# Fitting a minibinder to an Aha1-like domain

Let us begin with the surface that the binder covered. One part was helical, with exposed tryptophans among arginines and lysines. Another was a stretch of β-sheet offering threonines and backbone groups for hydrogen bonding, and between them ran an arginine-rich loop. This surface belonged to our target, the Activator of Hsp90 ATPase homologue 1/2-like C-terminal domain-containing protein from Actinomycetes.

The target sequence: MRGATGCDREEWFTLLDEWGAAGRPYREIAAWLTGERHVSRWWAQKLIVEFEQDRGLRAPGARRDGTYAVTAGKTIAAPTDRLFASFVDTAVRERWLPGAVVAPRTADPGRSARFTWEGGPTRLSVGFSDKGGGKTTVHVEHERLPDAESAKDAKAYWRERLAVLKAVLEN

The starting minibinder, 77 residues long: DDEWYDLLDEFYVVFYMLKKVDDDDPDDKEFLISKFKRIFKKLFPNDEEKIKAFEKFIKKHKNFKTLDFDDLHDFFR

Predicted starting complex, target first:
């Protein structure tokens, strides 16, 4: 850090505190580091994240807005169109996600679909990749989760539900 | 400007996910690696040599549990 920026981590934290960084928007801090202090954009981002984490302003693994995301994936021996229908067709979805309340936001048939999950605030993004040989990889990203415990639960949920989907579609 | 910092923040978050991904979940790991590479391409959309070097580095270093995020700074020079 010192060789790239002229100061070490603790010196930067002292300068950030004296300037009043904790009370300012991220973009103002980044502009000050890059414009006033001539720090590269990489080091500016890194310093702000570390400063925020050290001051308890940002949890590890959280996005800047304080929310979390999780991902899950599964390769399933089924065509991409069947995987897509498994998410967008209510009757098909009920076979592996019984009782789930989803509201479609966007869909690109056979490629991706996005949903509001359980009336919000969380959102589900789904993508499909043709692997050839009659196989498709589905991936799920569940976003805007409020805390780390919710993220852990969502991760376990999607891993288990995608395993059920595989069993349903492969017979 | 603002988009670039949002991309870099997501790059950090995906890296954090890669450090925690279960080795028994190869489809999830492959998705996260693919997403990590896609974000890097968006950060440097016109630098084919840098993109190729990054992808080669990622292919070599599939065990993210031992990789420090600081080790990536040379790609951002």
């Amino acid at each position: 850090m010192r060789g790239a920026t002229g100061c070490d981590r603790e010196e930067w934290f002292t300068l950030l505190d004296e300037w009043g960084a904790a009370g300012r928007p991220y973009r103002e801090i980044a502009a000050w580091l890059t414009g006033e202090r001539h720090v590269s954009r990489w080091w500016a981002q890194k310093l702000i994240v570390e400063f925020e984490q050290d001051r308890g302003l940002r949890a590890p693994g959280a996005r800047r807005d304080g929310t979390y995301a999780v991902t899950a994936g599964k390769t399933i021996a089924a065509p991409t169109d069947r995987l897509f229908a498994s998410f967008v067709d209510t009757a098909v979805r009920e076979r592996w996600l019984p009782g789930a309340v989803v509201a479609p936001r966007t869909a690109d048939p056979g490629r991706s679909a996005r949903f509001t999950w359980e009336g919000g605030p969380t959102r589900l993004s789904v993508g499909f990749s043709d692997k050839g040989g009659g196989k498709t990889t589905v991936h799920v990203e569940h976003e805007r989760l409020p805390d780390a415990e919710s993220a852990k639960d969502a991760k376990a949920y999607w891993r288990e539900r995608l395993a059920v989907l595989k069993a349903v579609l492969e017979n | 400007d603002d988009e670039w910092y949002d991309l870099l923040d997501e790059f950090y978050v995906v890296f954090y996910m890669l450090k925690k991904v279960d080795d028994d979940d190869p489809d999830d790991k492959e998705f996260l690696i693919s997403k990590f590479k896609r974000i890097f391409k968006k950060l440097f959309p016109n630098d084919e040599e840098k993109i190729k070097a990054f992808e080669k580095f990622i292919k070599k270093h599939k065990n993210f549990k031992t990789l420090d995020f600081d080790d990536l700074h040379d790609f951002f020079r």

Computation supplied every structure and decided whether a change strengthened, weakened or maintained binding; nothing was measured. Each mutant was compared with the parent sequence, meaning the best design up to that point, and replaced it only by ranking better. All substitutions were in the binder.

## D2P and Y5W

We start in the binder's first helix, where D2 formed a salt bridge with target R27, and Y5 lay against target Y26, A30 and R41. With proline and tryptophan in their places, the mutant ranked about the same.

Proline only grazed R27, while tryptophan reached further, to target T34, A44 and Q45. A loss and a gain might have cancelled, or neither might have mattered much.

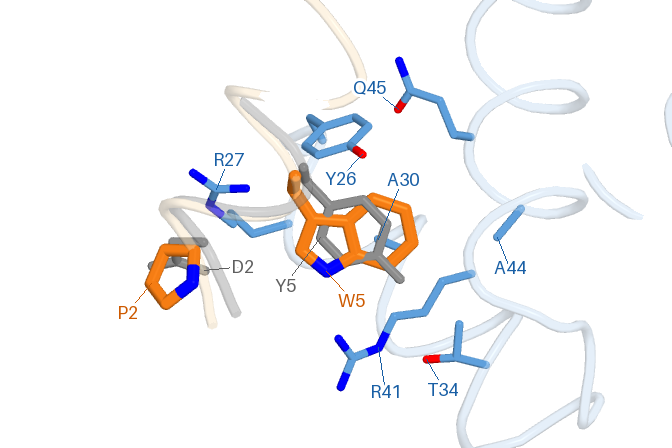
Y5W and D2P near target Y26, R27, A30 and R41, with old side chains in gray, new ones in orange and target residues in blue. The close-ups each come from a single predicted structure, whose polar contacts are dashed; some don't hold up in repeat predictions, and the text doesn't count them.

## Y5E and F31W

Here the same tyrosine became glutamate, and F31, which rested on target T71 and H139 in the sheet, became tryptophan. Predicted affinity fell sharply.

E5 made a salt bridge with target R41 but let go of A30, and binder D9 lost its bridge to target R64. W31 kept phenylalanine's partners. Removing the ring at position 5 was a plausible cause, although the extra bulk at 31 could also have contributed.

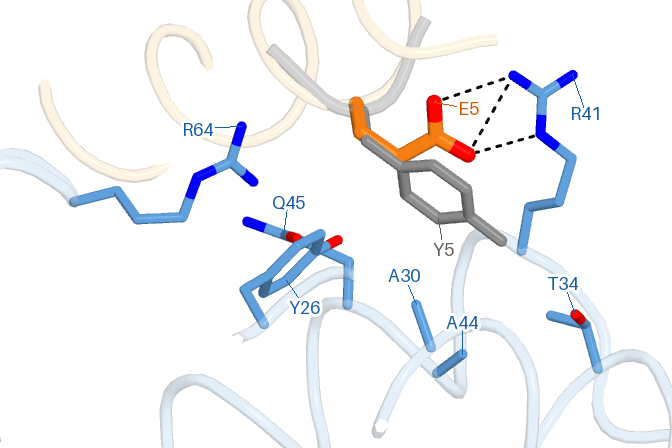
Y5E beside target Y26, A30, R41 and R64.

## D27E and K35R

In the binder's second helix, D27 lay along target G73, K74 and T75, hydrogen bonding to the last, while K35 paired with target E141 near R63. Both substitutions preserved charge. The mutant ranked worse.

The old interactions survived, and E27 even added contact with target T137 and a backbone hydrogen bond to H139. The contacts did not explain the decline.

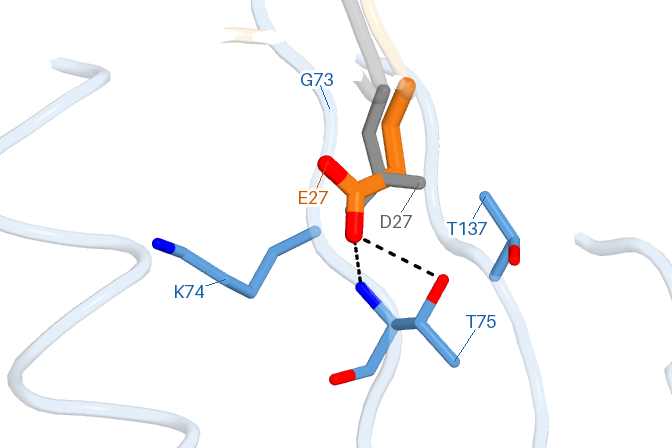
D27E with target G73, K74, T75 and T137.

## M17K

Back in the first helix, M17 leaned on target A69 in a strand. With lysine there, predicted binding was stronger, and this mutant became the parent sequence.

K17 hydrogen bonded to the backbone of A69. Lysine offered a similarly long chain with a donor at its tip, which probably suited an available carbonyl. Neighbouring contacts shifted too: binder F11 and Y12 settled against target W42, while Y12 lost its hydrogen bond to target Q53.

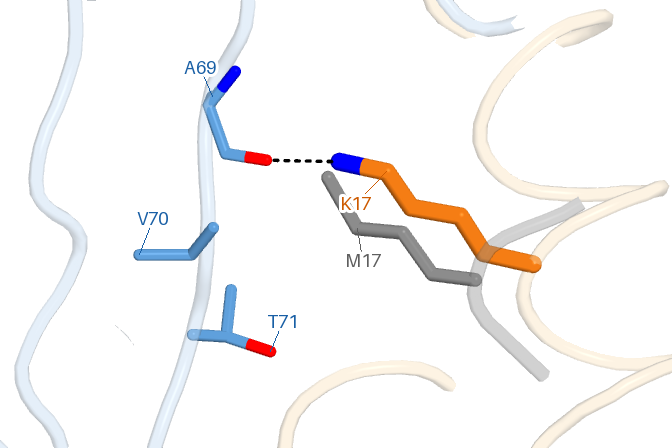
M17K next to target A69, V70 and T71.

## F76E

Now we move to the binder's fourth helix, where F76 sat against target W42. Substituting glutamate had a strongly negative predicted effect.

E76 still touched W42 and added a hydrogen bond to target S40, but binder Y12 and F15 both lost contact with W42. The likely lesson was that a carboxylate disturbed the aromatic cluster around that tryptophan, at a cost the hydrogen bond could not repay.

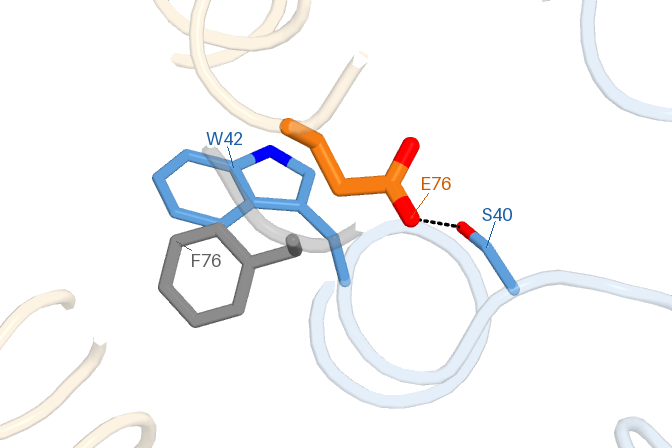
F76E alongside target S40 and W42.

## F15H

Binder F15 approached the same target W42 from the first helix. The histidine mutant underperformed in silico.

H15 found no lasting partner, and binder Y12 came away from target W42, Q45 and K46. A smaller, more polar ring was presumably a poorer companion for the tryptophan.

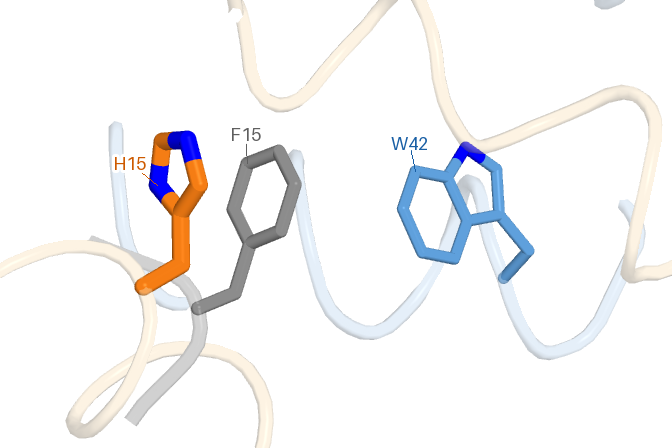
F15H and target W42.

## V13M and H73D

Binder V13 only skimmed target R58, A62 and R63 in the loop, while H73 hydrogen bonded to target S40 and touched W43. When they became methionine and aspartate, predicted affinity rose, and both substitutions joined M17K in the parent sequence.

M13 reached target G61, and D73 kept histidine's contacts. The longer side chain may have filled space beside the loop, and the acid may have suited a generally basic surface. Neither was tried alone, so the credit could not be divided.

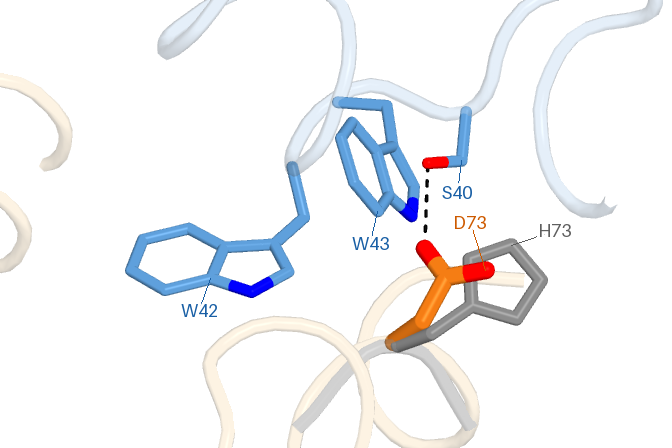
H73D near target S40, W42 and W43.

## Y5W

In this parent sequence, Y5 contacted target Y26, R27 and A30. Tryptophan, now introduced by itself, left predicted binding essentially unchanged.

W5 gave up target R27 and picked up T34 and R41, and binder L8 also met that arginine. Apparently either aromatic ring covered this patch adequately.

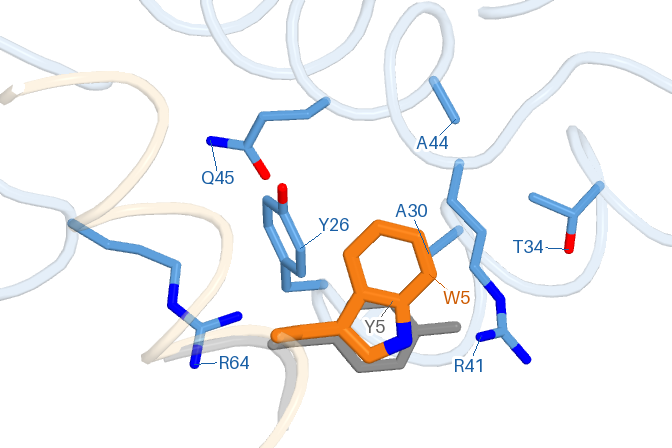
Y5W among target Y26, A30, T34 and R41.

## F15Y and F69D

Both of these binder phenylalanines touched target W42. F69 also hydrogen bonded to it through the backbone and lay against target W43 and K46. With tyrosine at 15 and aspartate at 69, predicted binding was weaker.

Y15 stayed on W42. D69 traded its packing there for another hydrogen bond and a salt bridge to K46, while binder L8 slipped off W42. Lost nonpolar cover seemed the likely cause, though this mutant alone could not separate the substitutions.

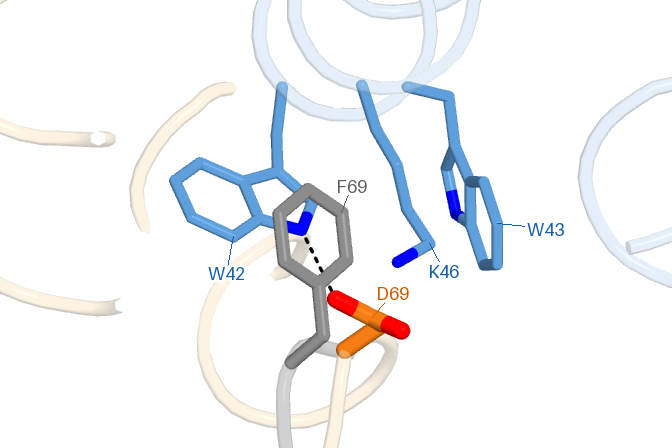
F69D with target W42, W43 and K46.

## D2P

By now, binder D2 merely brushed target R27 and R64. Proline on its own had a neutral predicted effect.

P2 made no persistent contact, and binder D9 gained a salt bridge with target R64. This tip of the helix appeared to contribute little.

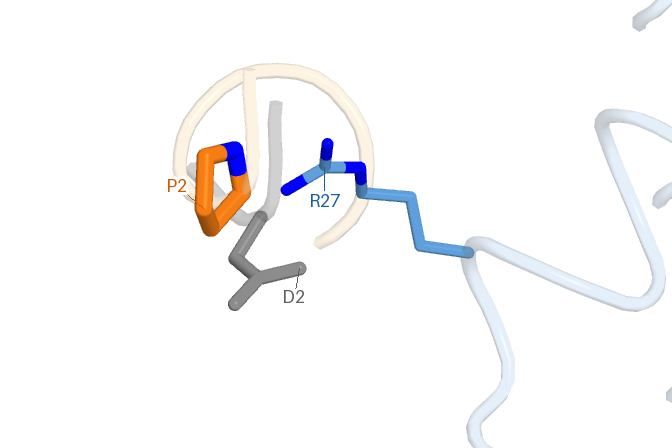
D2P beside target R27.

## L72M

L72, in the binder's fourth helix, was another neighbour of target W42. The methionine mutant ranked level with the parent sequence.

M72 kept that contact, suggesting that a flexible hydrophobic side chain of similar size could do the same job.

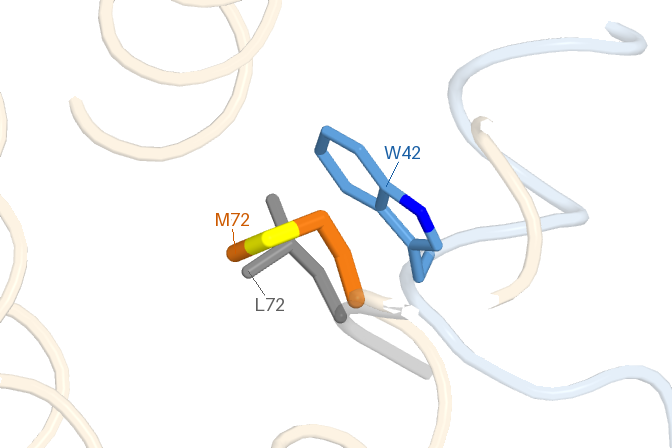
L72M next to target W42.

## F69D

We return to binder F69, nestled against target W42, W43 and K46, this time changing it to aspartate with F15 left in place. The mutant ranked worse.

Again D69 gained a hydrogen bond to W42 and a salt bridge to K46, and again both it and binder L8 stopped packing against W42. Binder D70 also lost hold of target W43. So F69D was enough to lower the ranking, probably because polar bonds were a poor exchange for a ring covering the tryptophan.

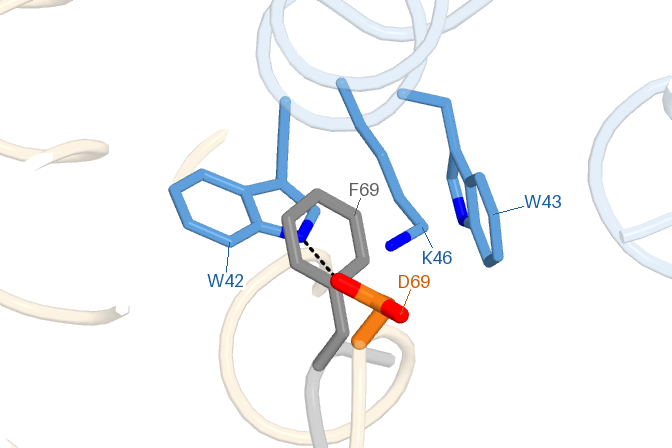
F69D beside target W42, W43 and K46.

## L8V and K35A

Binder L8 touched target W42 and Q45, and K35 formed a salt bridge with target E141. Both were shortened, to valine and alanine respectively. Predicted binding was far weaker.

V8 reached Q45 but no longer W42, A35 had no stable contact, and binder D28 lost its packing against target T71. Either substitution could have been responsible, and valine's low helix propensity may have added to the cost.

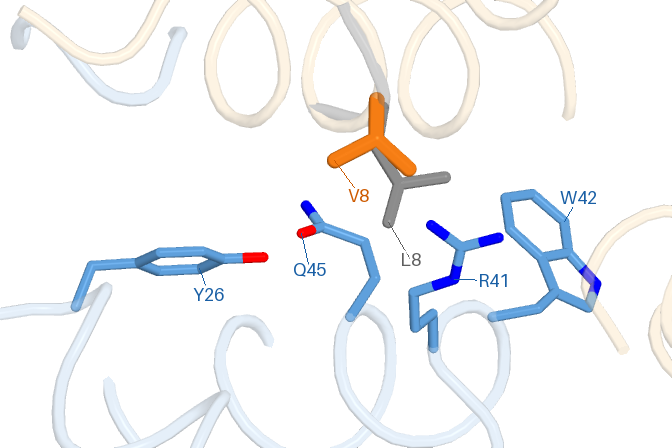
L8V near target Y26, R41, W42 and Q45.

## Y5W and P26K

This mutant put tryptophan in place of Y5, on target Y26, R27 and A30, and lysine in place of P26, which had no regular target partner. Predicted affinity held steady.

W5 again extended to target T34 and R41. K26, near the start of the binder's second helix, remained unengaged, which probably explained why it was tolerated.

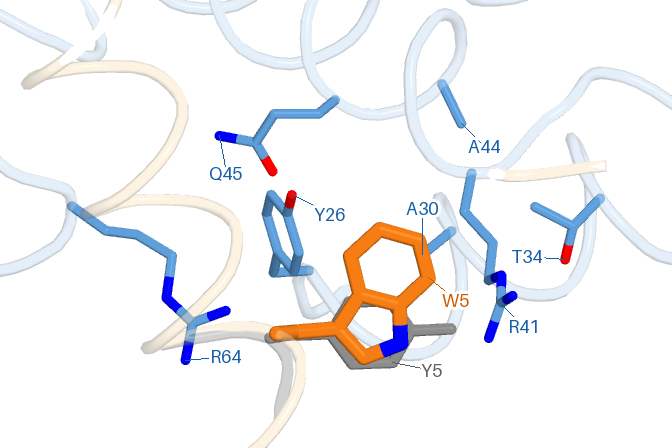
Y5W with target Y26, A30, T34 and R41.

## Y5W and K41R

Here the same replacement of Y5 on the target's helical patch accompanied arginine at binder K41, a residue without lasting target contact. The ranking was about the same.

W5 made its familiar contacts plus a backbone hydrogen bond to target R64, while binder D27 lost one to target H139. The binder's new arginine found no partner, so keeping an aromatic ring at position 5 seemed to be what counted.

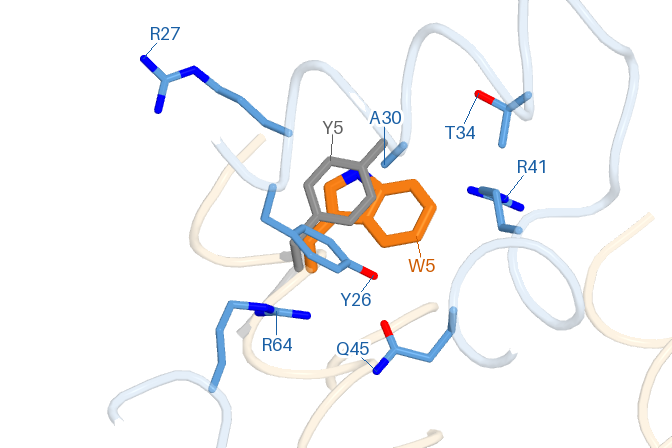
Y5W near target Y26, A30, R41 and R64.

## V13M, M17K and H73D together

The best design overall carried these three substitutions and ranked far better than the starting minibinder, with a confidently predicted interface.

Its sequence: DDEWYDLLDEFYMVFYKLKKVDDDDPDDKEFLISKFKRIFKKLFPNDEEKIKAFEKFIKKHKNFKTLDFDDLDDFFR

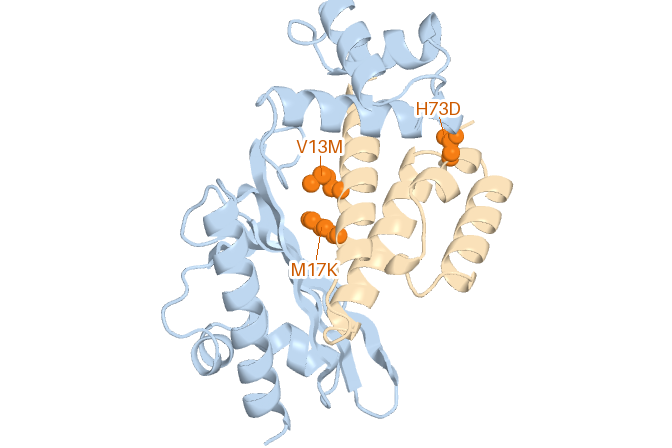
The whole final complex, with the target in pale blue, the binder in pale orange and the side chains of M13, K17 and D73 as orange spheres.

So what did this target want? Above all, the predictions favored a hydrophobic enclosure for target W42, built from binder L8, F11, Y12, F15, F69, L72 and F76, with methionine acceptable at 72. At binder position 5, tyrosine and tryptophan served about equally against target Y26 and A30.

Around that core, they favored a lysine at binder position 17 donating to the backbone of target A69 and, taken as a pair, methionine at 13 and aspartate at 73. On the sheet, the preferred design kept binder D27 on target T75, binder D28 and F31 on target T71, and binder K35 opposite target E141.

The clearest thing to avoid was a polar replacement for the phenylalanines at 15, 69 or 76, even when it added a hydrogen bond or salt bridge. The predictions also disfavored the pairs L8V with K35A, Y5E with F31W, and D27E with K35R. Polar contacts were most promising when the cover over target W42 stayed intact.